Target, a helix-turn-helix domain-containing protein from Francisella (possibly one domain of it): MTHRHLTLSNRYCIEELLKLGYSTLQISKKIGYSETTIKKELSRNSIKGKYDADTAQKLYESRRSSNNHKLSDR

Starting binder, a 124-residue nanobody: QVQLQESGGGLVQTGGSLRLSCKASGRTSSLRVMAWSRQAPGKQREFVASIALDYDNSYYSGSVKGRFTVSRDNAKETVYLQMNDLKPEDSAVYYCAAKGNYAEWDDLSRYKYWGRGTQVTVSS

Co-folded model of the target and the binder:
Amino acid sequence: MTHRHLTLSNRYCIEELLKLGYSTLQISKKIGYSETTIKKELSRNSIKGKYDADTAQKLYESRRSSNNHKLSDR
Amino acid sequence: QVQLQESGGGLVQTGGSLRLSCKASGRTSSLRVMAWSRQAPGKQREFVASIALDYDNSYYSGSVKGRFTVSRDNAKETVYLQMNDLKPEDSAVYYCAAKGNYAEWDDLSRYKYWGRGTQVTVSS
């Protein structure tokens, strides 16, 4: 099990740490994910430069739903 | 303490292009967002564009979106503003700004460090 997806709780924590001025490295250490995972999250799931945890979660869920359609044949 | 120095301003004709640079020096490891603003004579300073320093994201005012591009070179601690399709209303002193958090990228009152500005003049 090498894949861990960020949770909504993680996204709330990321949002608050960003407002406090934490770097992506500091955030990665705080929540236990790689810095690369944090950078991808922020790049993919920010809107108009802002990171909002609820919006980021919806964007993530939309992306997963699209990918699951491609994997759903039997 | 952080110092910001803009360069690249000048005189250009309508429809032309210019590239501004902002070099940050001093204790720059605490910086998180850098931005460009501008101020024309008799007008208030306005937000132009901003960029995150730790990850790939940027934000633009509606008046410049699609014409201006903000970018960065973290190895040189430099942010750029590529300005294309310039109009006379883009004439202003352009200021570089920086802050130590990711809150409210388009609120200029949140930026702690400011450069001295570089003049951009767009002729008819």

The site spans helical target residues, including L18, K19, T24, K39, L42 and S43, and the loop residues G21 to S23, S46 and K48 to K50. Both chains are numbered sequentially, with no antibody scheme. Every structure and binding effect here is calculated, and none is measured.

In the starting model, the binder's R32 in CDR1 lies along target G21 to S23 and hydrogen-bonds to the G21 backbone. In CDR2, D54 bonds to the backbone of target T24, Y55 rests against K39 and L42, the D56 main chain bonds to S43, and Y59 leans on K48. In CDR3, Y102 meets target L18, E104 forms a salt bridge with K50, and W105 covers G49. Each trial alters the template, meaning the best design so far.

The first trial changes R to N at position 32, D to L at 56 and Y to A at 102. Predicted affinity decreases sharply. The variant has no reliable placement, so its contacts cannot be read. Asparagine may be too short to reach target G21 as arginine does, but substitutions in all three CDRs leave the cause open.

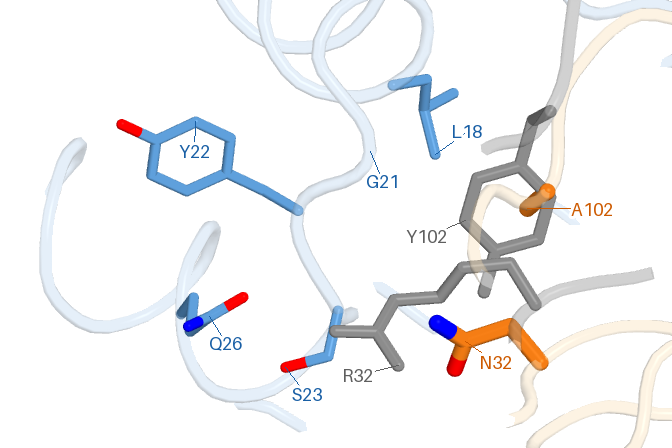
R to N at 32 and Y to A at 102 near target L18 and G21 to S23, with old side chains gray, new ones orange and target residues blue. Only one of the repeated predictions is pictured each time, with dashes for its possible hydrogen bonds; the discussion ignores those that don't recur across predictions.

Next come N to S at position 57, Y to E at 59 and Y to E at 102. This variant scores far below the template, and its position on the target is uncertain. The binder's N57 was only a marginal contact, while its tyrosines lay against target K48 and L18. Trading both rings for carboxylates plausibly costs nonpolar contact, though neither is tested separately.

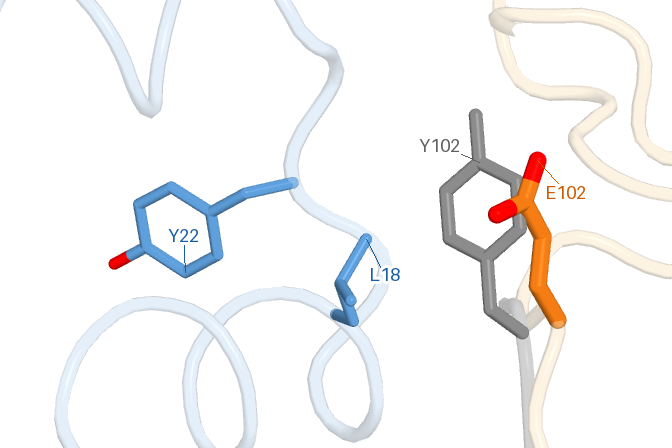
Y to E at 102, overlaid on the template's pose, beside target L18 and Y22.

Trial 3 combines A to S at position 52, N to R at 57 and G to E at 100, and the modelled interaction gets much weaker. No dependable complex emerges. The original residues touched the target lightly or not steadily at all, so lost contacts do not explain the result.

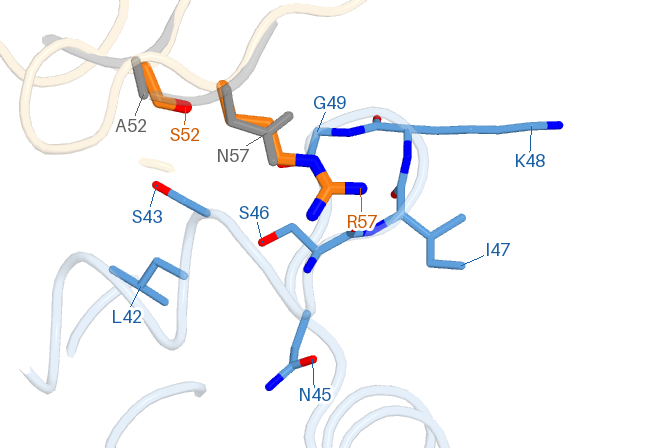
N to R at 57 and A to S at 52, overlaid on the template's pose, near target L42 to G49.

The single substitution N to Q at position 101, in CDR3, is predicted to be deleterious. Both amides only graze the target around L18, K19 and G21, but the binder's R32 loses its contact with target Y22. The extra methylene may disturb the neighbouring fit without adding a useful interaction.

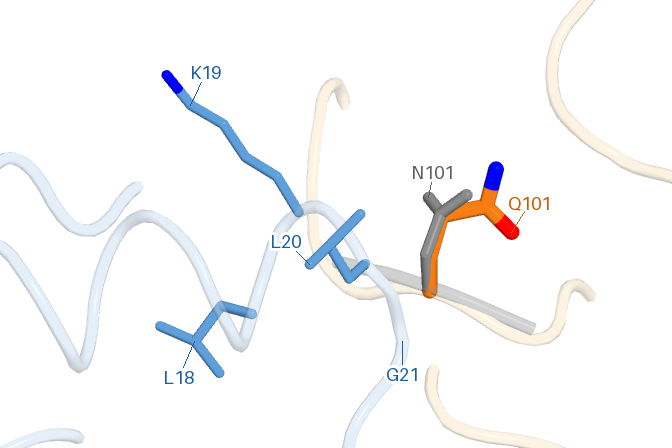
N to Q at 101 beside target L18 to G21.

In trial 5, D to H at position 56, N to T at 57 and W to H at 105 give a design that is inferior by the score. H105 stays against target G49 and hydrogen-bonds to its backbone. However, H56 loses the main-chain bond to target S43, T57 remains peripheral, and the binder's R32 leaves target Y22. The new bond apparently does not repay these losses.

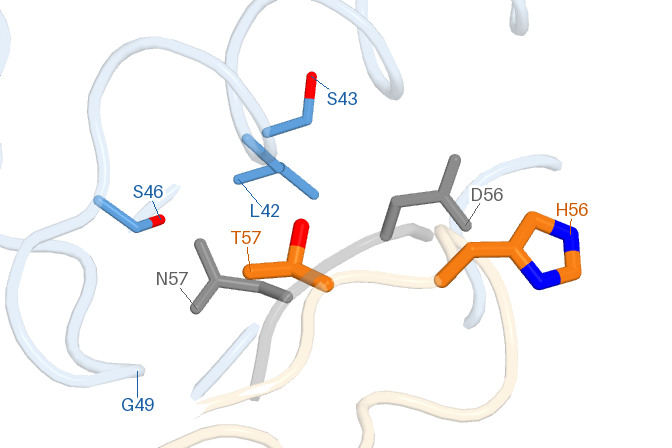
N to T at 57 and D to H at 56, with target L42, S43, S46 and G49.

With R to E at position 32 alone, predicted affinity decreases greatly, and the binder no longer has a trustworthy pose. Arginine lay along target G21 to S23 and donated a hydrogen bond to the backbone. Glutamate is shorter and cannot donate to a carbonyl, which suggests that this loop needs reach and a donor.

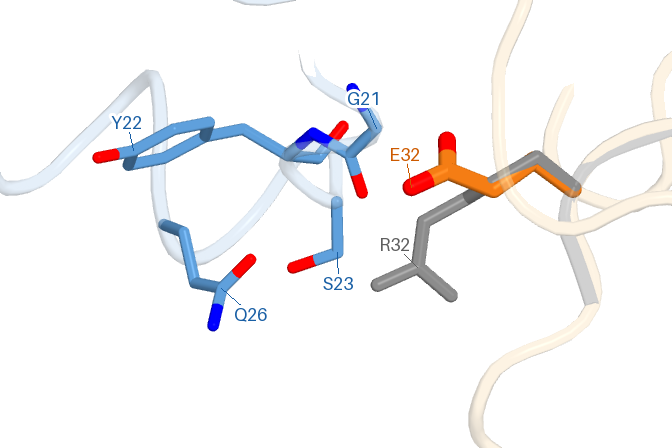
R to E at 32, overlaid on the template's pose, facing target G21 to S23 and Q26.

Trial 7 makes R to T at position 32, N to V at 101 and W to S at 105. It scores below the template, and the geometry is too uncertain to interpret. Small side chains replace the arginine at target G21 and the indole over G49, so either loss could matter, as could the valine.

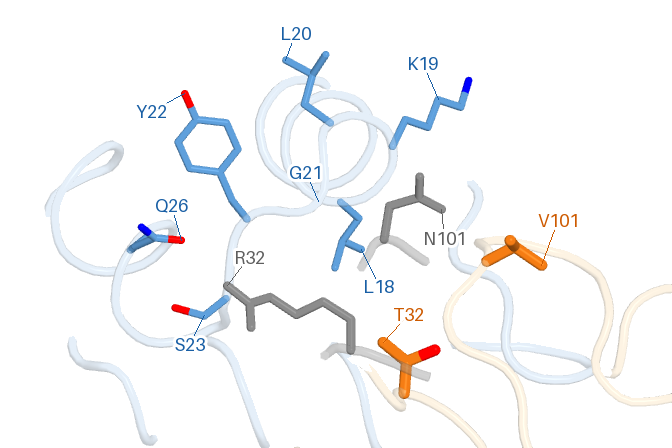
R to T at 32 and N to V at 101 near target L18 to S23.

Trial 8 changes only Y to G at position 102, and predicted affinity increases. The ring's contact with target L18 disappears, but the hydrogen bond between the two main chains survives. In CDR2, N57 gains bonds to the backbone of target L42 and S43, and Y59 extends onto G49. Removing the ring may let the whole binder settle more closely. The earlier alanine and glutamate here came with other changes, so they do not test that idea. G102 is carried forward.

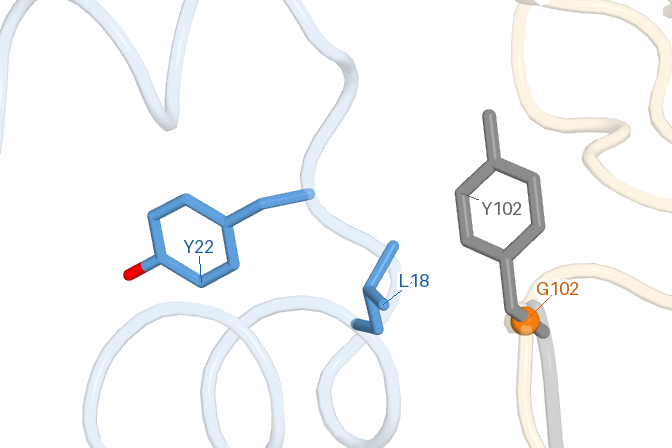
Y to G at 102 beside target L18 and Y22.

On this template, D to E at position 54, D to P at 56 and N to K at 57 make the modelled interaction much weaker. Locally the contacts look reasonable: E54 keeps the bond to target T24 and reaches S23, while P56 and K57 both bond to and press against S43. But K57 lacks asparagine's bond to target L42, the binder's R32 loses target Y22, and N101 loses target K19. Proline might constrain CDR2 unfavorably, though the contacts do not account for so large a drop.

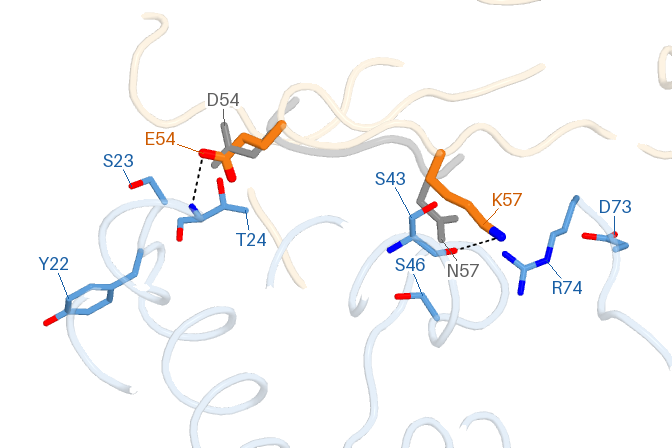
D to E at 54 and N to K at 57 near target Y22 to T24, S43 and S46.

Trial 10 isolates D to E at position 54, which proves far inferior by the score. Aspartate sat against target T24 and bonded to its backbone, whereas the glutamate variant cannot be placed with confidence. In this template, the longer side chain seems hard to accommodate even though the charge is unchanged.

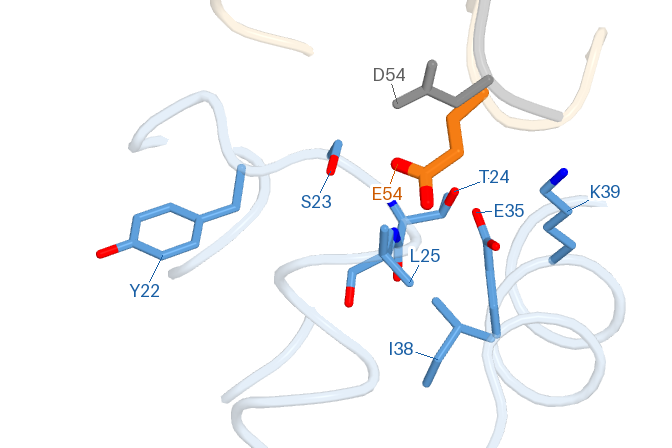
D to E at 54, overlaid on the template's pose, near target S23, T24 and K39.

Pairing D to T at position 56 with G to D at 100 is predicted to be beneficial. T56 keeps the main-chain bond to target S43, and D100, like the glycine, only brushes G21. The binder's W105 even gives up a hydrogen bond to the target's G49 backbone. The contacts do not explain the gain, and neither substitution can take sole credit. Both join the template.

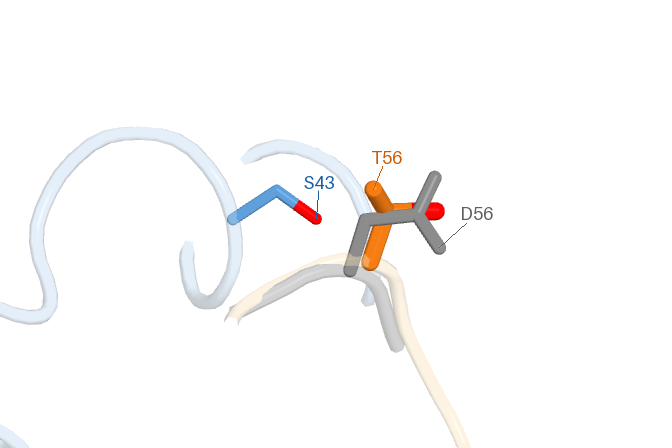
D to T at 56 beside target S43.

Trial 12 introduces Y to W at position 55, N to W at 101 and E to S at 104. Predicted affinity decreases steeply, with no credible binding arrangement. Y55 had fitted against target K39 and L42, and N101 against K19, so the bulky indoles may crowd those helices. E104 had little contact in this template, merely skimming target G49.

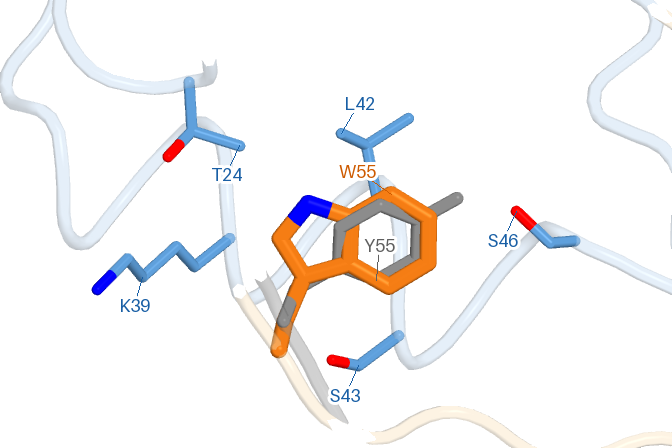
Y to W at 55, overlaid on the template's pose, near target K39, L42 and S43.

Changing R to S at position 32, Y to Q at 59 and W to Y at 105 yields a variant that scores far below the template. Its placement is unresolved. The substitutions remove the arginine at target G21 and alter both aromatics along the target loop at K48 and G49. The result agrees with the other replacements of R32, but cannot be assigned to that position alone.

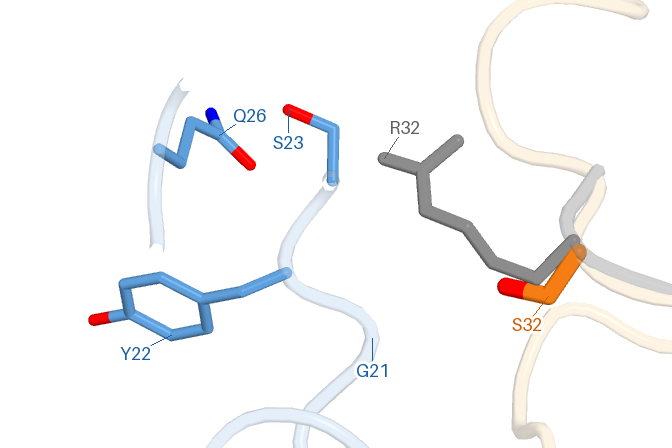
R to S at 32, overlaid on the template's pose, facing target G21 to S23.

Trial 14 brings together D to E at position 54, N to K at 57 and D to R at 106, and the modelled interaction gets stronger. E54 holds the bond to target T24 and adds contact with S23. K57 keeps asparagine's bonds to the backbone of target S43 and S46 while laying its longer chain against both. R106, like the aspartate, stays at the fringe of target K48 and G49. The binder's Y55 gains contact with target S43, although T56 loses its bond there and R32 loses contact with target Y22.

E54 was unfavorable alone and alongside P56 and K57, so its effect probably depends on its surroundings, which now include T56, D100 and R106. All three substitutions are carried forward as a set.

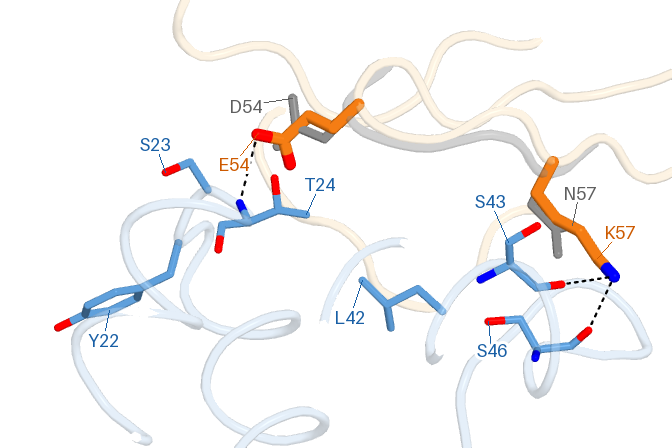
D to E at 54 and N to K at 57 with target S23, T24, S43 and S46.

The combination of K to R at position 57, Y to W at 59 and D to T at 100 is predicted to be strongly deleterious. R57 keeps the bond to target S46 but loses the one to S43. W59 shifts from target K48 toward S46 while retaining G49, and T100 remains marginal. Elsewhere, the binder's T56 regains its bond to target S43, and A103 picks up target L18 and Y51. Those additions do not rescue the score, perhaps because the larger CDR2 residues fit less well.

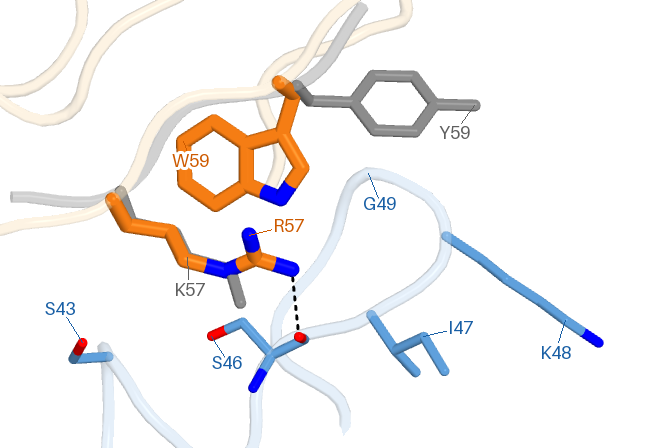
K to R at 57 and Y to W at 59 along target S43 and S46 to G49.

Trial 16 changes Y to H at position 59 and N to L at 101. The design is far inferior by the score and has no well-defined pose. Histidine offers less surface than the tyrosine that spanned target K48 and G49, and leucine removes the polar amide beside K19. Either could be responsible.

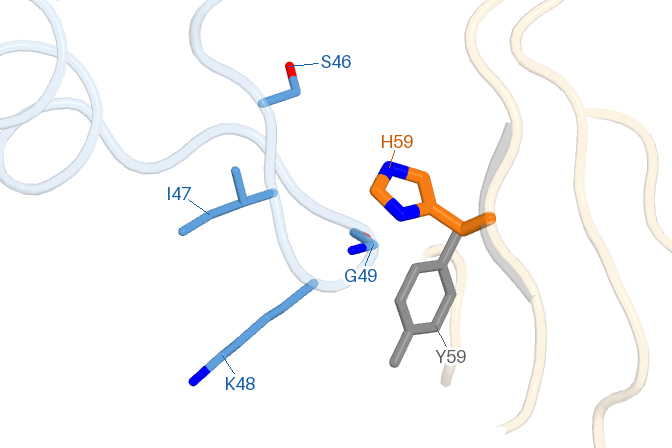
Y to H at 59, overlaid on the template's pose, beside target S46 to G49.

The best design comes from trial 14 and carries E54, T56, K57, D100, G102 and R106. It scores far above the starting nanobody, and its interface is predicted with confidence.

Final sequence: QVQLQESGGGLVQTGGSLRLSCKASGRTSSLRVMAWSRQAPGKQREFVASIALEYTKSYYSGSVKGRFTVSRDNAKETVYLQMNDLKPEDSAVYYCAAKDNGAEWRDLSRYKYWGRGTQVTVSS

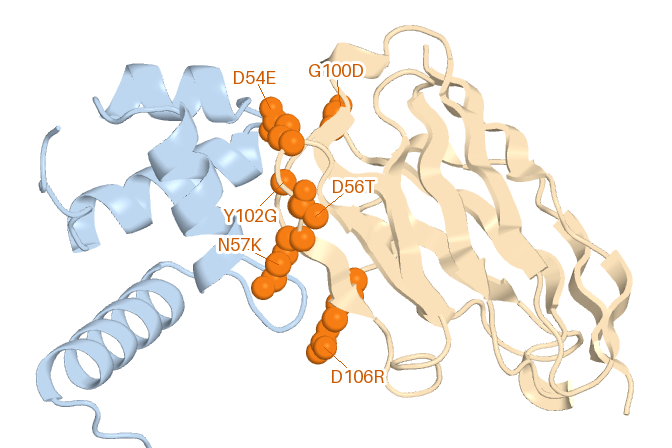
The final complex, with the target pale blue, the binder pale orange and side chains that differ from the start as orange spheres.

For this target, the predictions favor a binder that hydrogen-bonds to exposed backbone and lays side chains against it without crowding. Position 32 favors arginine, a long donor that bonds to target G21 and Y22. Position 102 favors glycine over tyrosine, keeping the main-chain bond to target L18 without the ring. Next to it, the binder's N101 and A103 rest against target K19, and even glutamine at 101 scores lower.

In CDR2, an acidic residue at 54 meets the target's T24 backbone, and lysine at 57 bonds to the backbone of target S43 and S46. E54 and K57 are supported only in the company of T56, D100 and R106. The binder's aromatics supply broad contact: Y55 against target K39, L42 and S43, Y59 against K48 and G49, and W105 against G49. Every variant replacing one of them scores lower, though always with other changes present.

The predictions argue against an acidic or short residue at 32 and against lengthening 54 in isolation. Less certainly, they disfavor bulkier side chains at 55, 59 and 101. Added contacts do not by themselves raise predicted affinity, so each substitution is best judged within the template that carries it.